Client: Which surface does my binder cover? The target is a "sensors of blue-light using FAD" protein from Polynucleobacter, possibly a single domain of it.

Target sequence: MLENGLVELSYRSVSSNDIGTLGLMRLSESSYRWNVAHQLTSVLFYENGHFGQLLEGGRSAVEELWGRIQKDPRHREIHLLGIRPITARRFPNSPLRLYDGKVFAAGIPELKVKLIDNISALDVELEKVKVALGFGENTASSA

Starting binder sequence: SKEEIKAEALEIIETIEQLKEKIEGYSEKAAVVENKIKNGEEPTQGELNAADFLKSPLVILNKDVKKKLKRLDRLMAEFAAQ

Computed backbone of the complex, before any changes:
């Protein structure tokens, strides 16, 4: 079904500082919630301090978000790449799809990466590092 | 110096603990769809969309943990060499 008044907007920008992985997660969570509430769908790329984003939705909602994006102090050097009418969304079930790395430039979905499927194994590994470097209860001792 | 190595390692460990908390929370949220299917329940479209959204964050978090663990391995080697 065609949605009346759909547009696509894309832009690139430079992050104002190193937001880190945790900062990227916070940005992604808030962007996801906003997009659900405003019937927006999007792809967001972040690599080496650079953002790229493609937004889809009704013209009014896209223009409102674009105004907020331009005022967001978390990035600078904001360059509009284009805005155009569309007849259908590319990502109709994705309020936000987040990518890092070179996927934005190639348009190829991120390849599967083996996930850490056992958090207990991570805890064991971290404990080995702490012991090896003298952290924890044993690190309070002086020679 | 050993003191500088320990300080960097501590900062990295603290960051990994925070990344772990995110991985745990996101994995739980992403698992809602699979758990409903196992229980004979139908997921909502919102639940399907959320699970799809969290796939890339989980990959990114896992990559960062692995990268930081490799950095810790190098710091341990430097620590032992001093």

Consultant: It covers a target helix running from Thr21 to Tyr32, a loop and strand from Asn93 to Asp100, and a loop and helix from Val113 to Phe135. The surface is largely hydrophobic, with scattered charges, and the binder lays two helices across it. Every structure and outcome here comes from prediction, not from an assay.

Client: The first trial makes Ile60→Phe and Met76→Gln, both in the binder's second helix. What happens?

Consultant: Predicted affinity falls. Phe60 keeps the isoleucine's contacts with the target's Met25, Leu98 and Asp100, and adds Leu24 and Tyr99. Gln76 gives up methionine's packing on target Val129 and Leu133 for Ala132. A polar amide may suit that greasy patch poorly, but either mutation could be responsible. The starting design remains the running best.

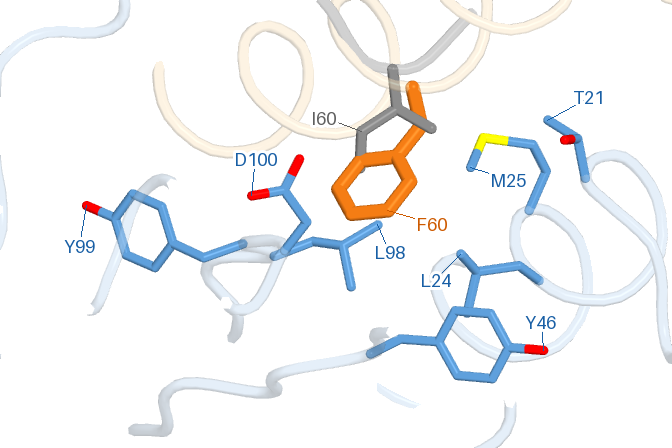
Ile60→Phe near target Leu24, Met25 and Leu98, with the old side chain gray, the new one orange and target residues blue. These views use one predicted model apiece and draw its polar contacts as dashes; some don't hold up in repeat predictions, and the text doesn't count them.

Client: What about Glu42→Lys, in the binder's loop?

Consultant: It is predicted to be harmless, with no gain to keep. Neither side chain makes lasting contact with the target, which probably explains why reversing the charge matters little. Elsewhere, binder Ala9 and Ile13 lose touch with target Phe135, at no apparent cost.

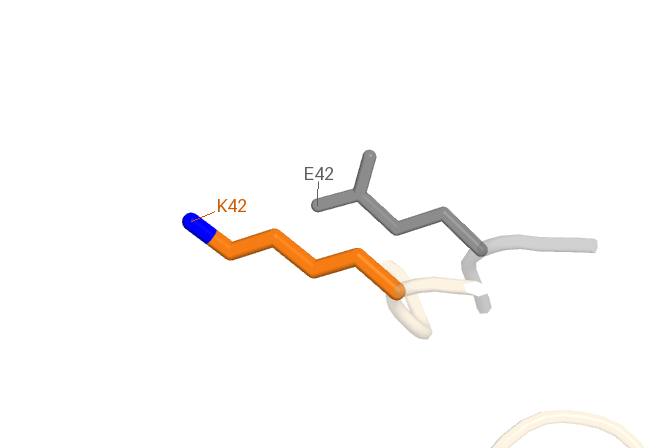
Glu42→Lys, with no target residue near enough to draw.

Client: And Phe53→Met, in the second helix?

Consultant: The binder is far less likely to bind, by the model. Phe53 rests against the target's Ser28, Tyr32 and Leu96. Methionine keeps Tyr32 but trades the others for Ser94 and Pro95, and binder Asn49 loses Pro95. A flexible chain seems a poor substitute for a broad, flat ring here.

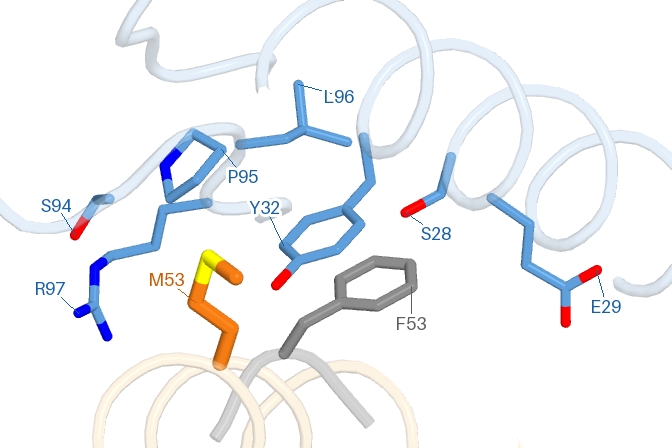
Phe53→Met among target Ser28, Tyr32, Pro95 and Leu96.

Client: How do Leu10→Arg and Leu61→Phe fare together?

Consultant: Predicted affinity decreases sharply. Binder Leu10, in the first helix, lies against target Phe135, and Leu61, in the second, against Met25. The variant cannot be placed reliably, so its contacts are unknown. A charge beside Phe135 or extra bulk beside Met25 could be the cause.

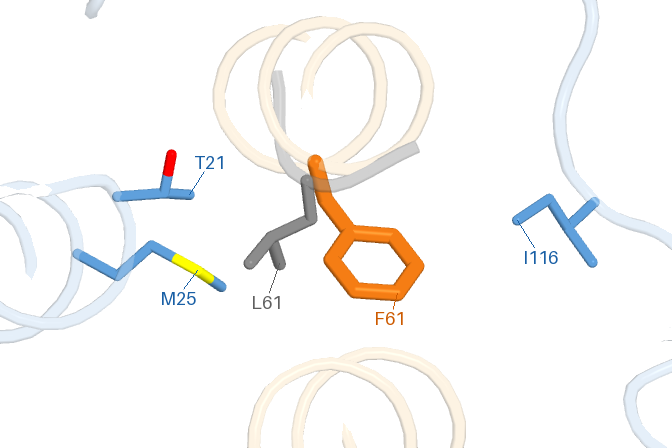
Leu61→Phe near target Thr21, Met25 and Ile116.

Client: What comes of Ile13→Glu with Leu72→Phe?

Consultant: They are predicted to destabilize the complex greatly. Ile13 sits against the target's Lys130 and Phe135, and Leu72 against Val129. Glutamate might pair with that lysine in principle, but no dependable pose emerges. Lost hydrophobic packing and crowding by the ring are both plausible.

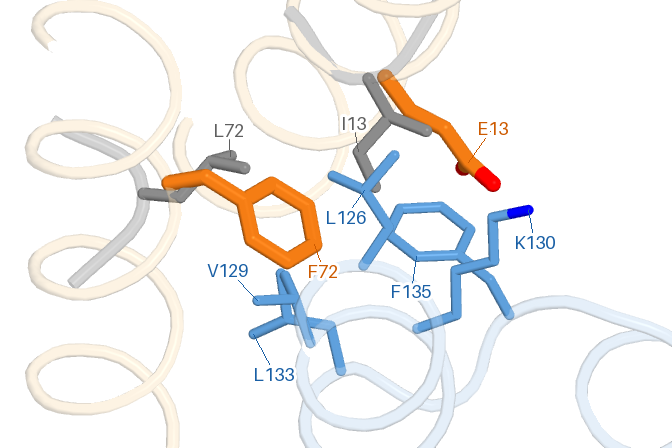
Ile13→Glu and Leu72→Phe laid onto the earlier pose, near target Val129, Lys130 and Phe135.

Client: And Leu72→Asp by itself?

Consultant: It is predicted to be very harmful. The binder's position becomes uncertain once the leucine covering target Val129 is gone. I infer that this spot needs a nonpolar side chain, since burying a carboxylate is costly and aspartate also favors helices less than leucine does.

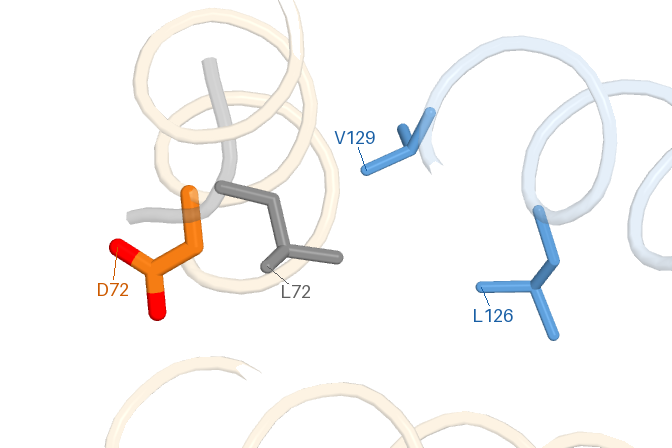
Leu72→Asp laid onto the earlier pose, beside target Leu126 and Val129.

Client: What does Asp52→Gln with Leu69→Trp do?

Consultant: Predicted affinity falls steeply, and no trustworthy arrangement is found. Binder Asp52 forms a salt bridge with target Arg97, which neutral glutamine cannot reproduce. Leu69 touches target Leu122, where tryptophan may be too large. This trial cannot separate those explanations.

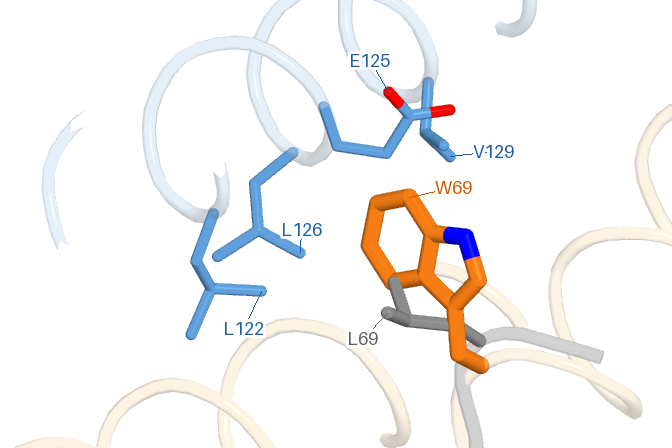
Leu69→Trp laid onto the earlier pose, near target Leu122, Leu126 and Val129.

Client: How about Leu75→Asn, in the second helix?

Consultant: By the model, binding becomes much less likely, with no clear docking position. Leu75 has no persistent target contact, so the interface does not explain this. Perhaps the leucine supports the binder's own fold, which a polar residue with low helix preference would weaken.

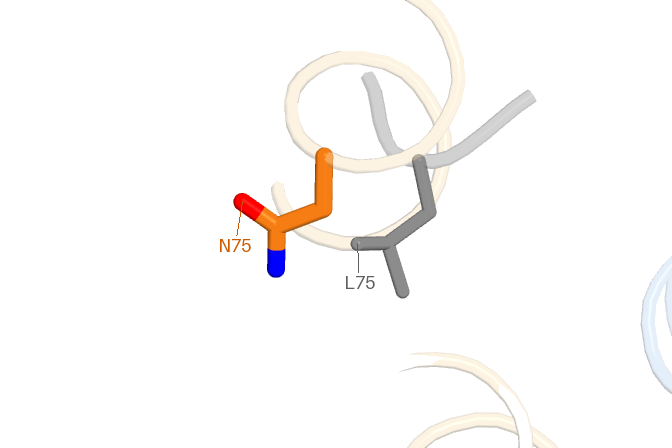
Leu75→Asn, with no target residue within drawing range.

Client: Next come Lys20→Arg and Lys63→Leu.

Consultant: The pair is predicted to be strongly harmful, and the pose is unresolved. Binder Lys20 lies along target Ile119 and Leu122 and pairs with Asp123, while Lys63 pairs with Asp100. Arginine preserves a positive charge and leucine removes one, so the Asp100 salt bridge is a suspect, though an unproven one.

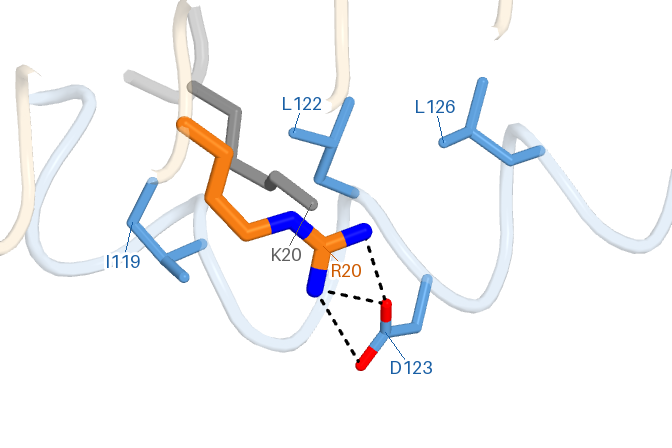
Lys20→Arg near target Ile119, Leu122 and Asp123.

Client: What about Leu10→Ala?

Consultant: Predicted affinity holds about level, and the running best stays. Alanine only grazes target Phe135, so leucine's packing there appears dispensable. That does not clear the earlier Leu10→Arg, because shortening a side chain differs from adding a long, charged one.

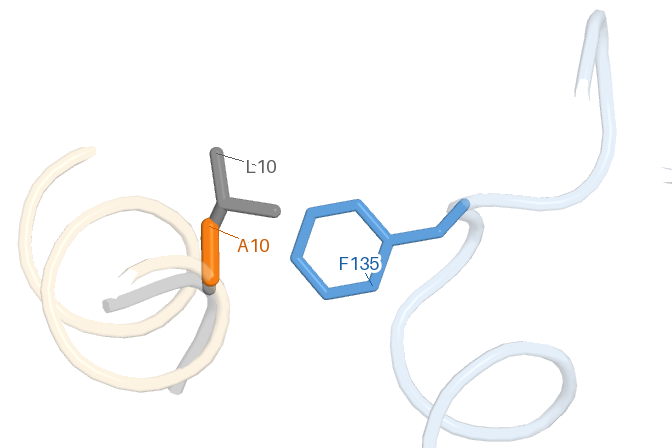
Leu10→Ala beside target Phe135.

Client: And Phe53→Tyr?

Consultant: The binder is about as likely to bind, by the model, so the mutation is not kept. The ring still meets target Tyr32 and Leu96, and Tyr53 now hydrogen-bonds to Ser28, including its backbone. Those bonds may merely repay the cost of taking a hydroxyl out of water. Set beside methionine, this suggests that the ring is what matters.

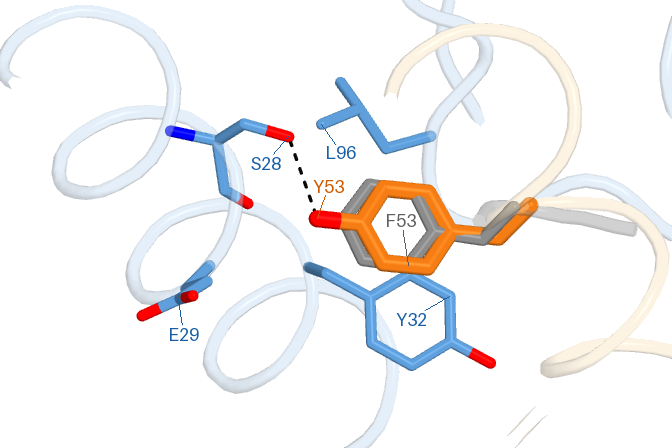
Phe53→Tyr near target Ser28, Tyr32 and Leu96.

Client: What if Lys20→Arg accompanies Phe53→Tyr?

Consultant: Together they are predicted to be harmless, and neither is carried forward. Tyr53 sits much as before, also bonding to the backbone of target Glu29. Arg20 has no stable hold on Ile119, Leu122 or Asp123, so the lysine's contacts seem expendable here. That points further toward Lys63→Leu as the trouble in the earlier pair.

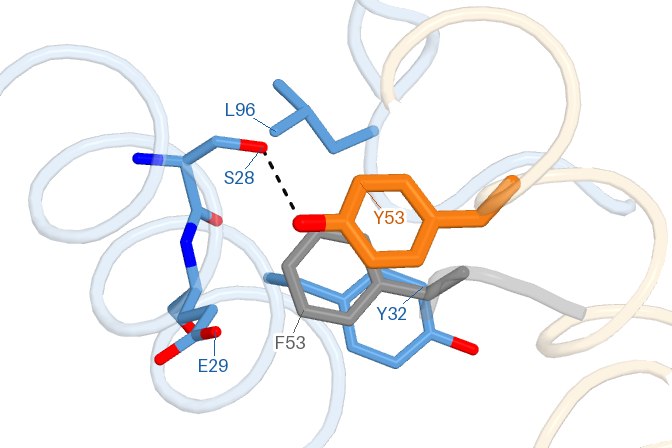
Phe53→Tyr with target Ser28, Glu29, Tyr32 and Leu96.

Client: How does Asp64→Lys fare?

Consultant: Predicted affinity drops a long way. Binder Asp64, in the second helix, nestles against target Thr21 and hydrogen-bonds to it, whereas the lysine variant has no reliable placement. Thr21 lies at the start of a helix, where a short acidic partner is often favorable. A long, positive side chain probably cannot fill that role.

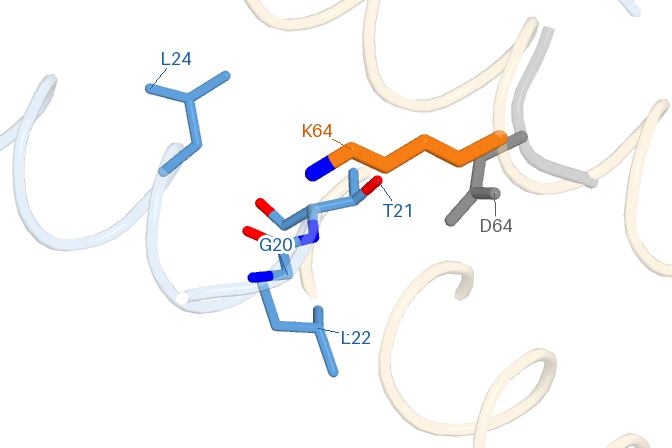
Asp64→Lys laid onto the earlier pose, near target Gly20, Thr21 and Leu22.

Client: What about Ile23→Phe with Phe53→Leu?

Consultant: They are predicted to destabilize the complex severely, leaving its geometry uncertain. Ile23, in the binder's first helix, only brushes target Ile119, and a ring there might crowd its neighbors. Leu53 removes the ring that meets Tyr32 and Leu96. That echoes the methionine result, although the second mutation clouds the comparison.

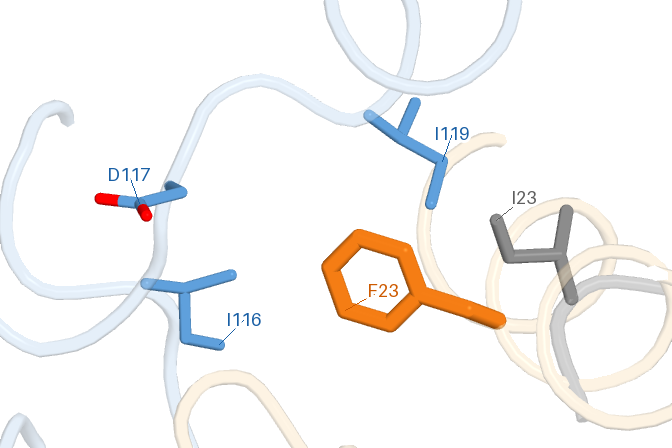
Ile23→Phe near target Ile116, Asp117 and Ile119.

Client: And Ala50→Tyr, in the second helix?

Consultant: Predicted affinity rises, and this becomes the running best. Ala50 offers only a backbone hydrogen bond to target Tyr32. Tyrosine keeps it, lays its ring against Tyr32 and Glu29, and hydrogen-bonds to Glu29. It probably helps by covering surface that alanine cannot reach. Elsewhere, binder Val59 shifts from target Val113 to Leu111.

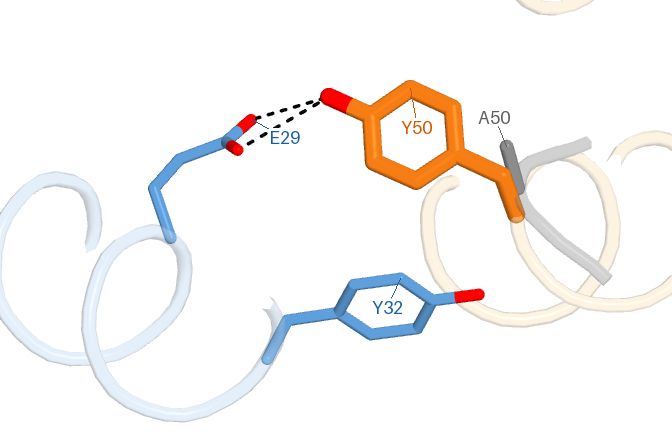
Ala50→Tyr beside target Glu29 and Tyr32.

Client: With Tyr50 in place, what do Asp52→Asn and Pro57→Gln do?

Consultant: The model makes binding far less likely and gives no convincing pose. Asparagine keeps aspartate's shape but lacks the charge that pairs with target Arg97. Glutamine puts a longer, polar group where proline touches Met25. Both trials that neutralize Asp52 fare badly, but each includes another mutation.

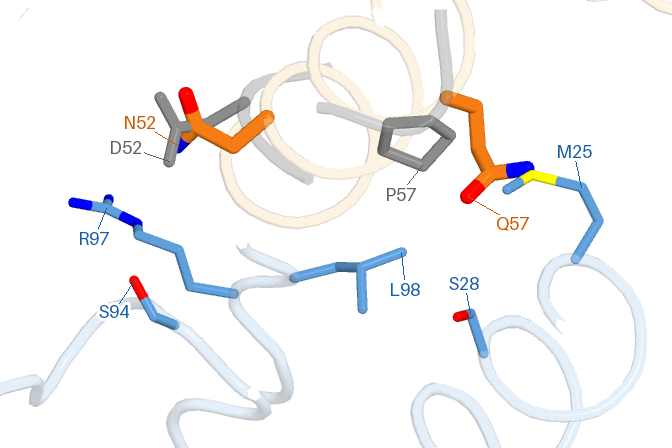
Pro57→Gln and Asp52→Asn laid onto the earlier pose, near target Met25, Arg97 and Leu98.

Client: What about Tyr26→Phe with Leu61→Glu?

Consultant: Predicted affinity decreases greatly, and the new contacts cannot be read reliably. Tyr26, in the binder's first helix, rests on target Met25 and Glu29, and phenylalanine lacks the hydroxyl for its hydrogen bond to Glu29. Glu61 brings a charge to where leucine covers Thr21 and Met25. Either change could account for the loss.

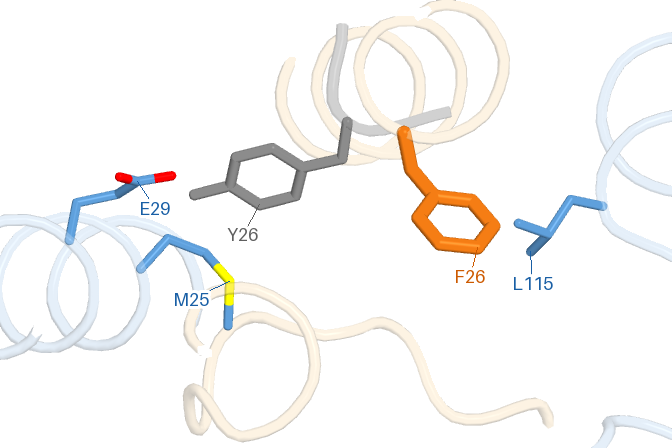
Tyr26→Phe laid onto the earlier pose, near target Met25, Glu29 and Leu115.

Client: And Leu58→Gly with Ile60→Arg?

Consultant: These are predicted to be highly harmful, with no settled binding mode. Leu58 does not consistently touch the target, but glycine could loosen the binder's second helix. Arg60 puts a charge where isoleucine meets target Met25, Leu98 and Asp100. The nearby acid may not compensate for disturbing that hydrophobic packing.

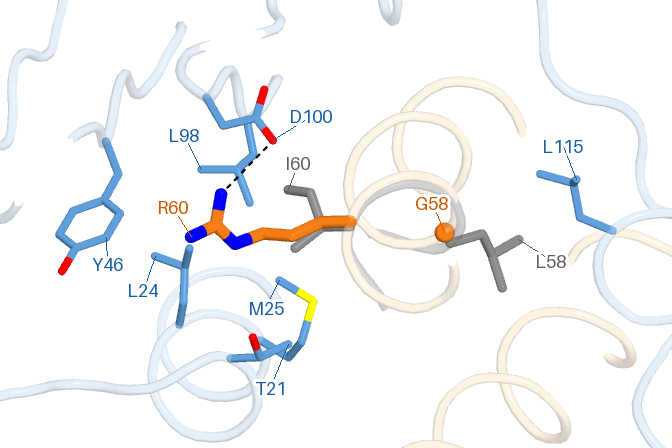
Ile60→Arg and Leu58→Gly near target Met25, Leu98, Asp100 and Leu115.

Client: What happens with Glu17→Arg and Pro57→Ala?

Consultant: The pair is predicted to stabilize the complex, and both mutations join the running best. In the first helix, Glu17 pairs with target Lys130. Arg17 instead forms a salt bridge with Glu127 and lies along Leu126, despite the like charge of Lys130 nearby. Ala57 retains proline's contact with Met25 and may allow a more regular helix. Binder Phe53 also gains target Leu98, while Lys55 and Val59 meet Val113. Neither mutation can be credited alone.

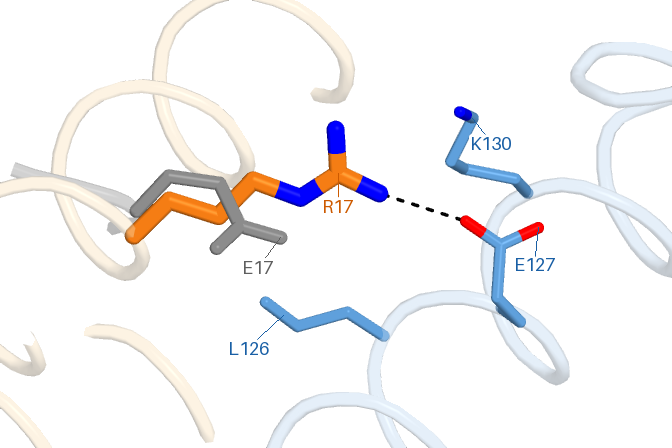
Glu17→Arg beside target Leu126, Glu127 and Lys130.

Client: Which design is best overall?

Consultant: The one carrying Glu17→Arg, Ala50→Tyr and Pro57→Ala. Its predicted affinity is far above that of the start, and its interface is modelled with confidence.

Final binder sequence: SKEEIKAEALEIIETIRQLKEKIEGYSEKAAVVENKIKNGEEPTQGELNYADFLKSALVILNKDVKKKLKRLDRLMAEFAAQ

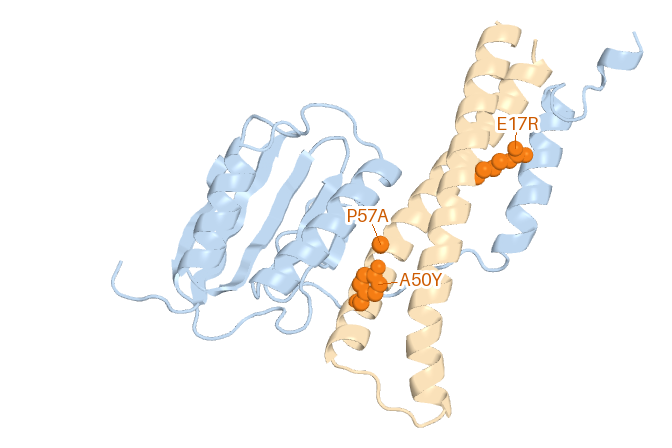
The final complex, with the target pale blue, the binder pale orange and the changed side chains as orange spheres.

Client: So what does this target want from a binder?

Consultant: The predictions favor aromatic rings around target Tyr32: phenylalanine or tyrosine at binder position 53, and tyrosine at 50. They also favor leucine at 72 against target Val129, and aspartate at 64 against Thr21. Each of these preferences rests on a single-mutation trial.

Paired trials suggest, less firmly, keeping the binder's Ile60, Leu61 and a small residue at 57 around target Met25, with Tyr26 reaching Glu29. They likewise support nonpolar side chains at binder positions 13, 69 and 76 along the target helix from Leu122 to Leu133. The favored charge pairs are binder Asp52 with target Arg97, Lys63 with Asp100, and Arg17 with Glu127.

The binder tolerates alanine at 10, arginine at 20 and lysine at 42, without predicted gain. The predictions argue against losing the ring at 53, reversing the charge at 64, or putting charges on the hydrophobic contacts. They also warn against a polar replacement for Leu75, even though it has no lasting contact with the target.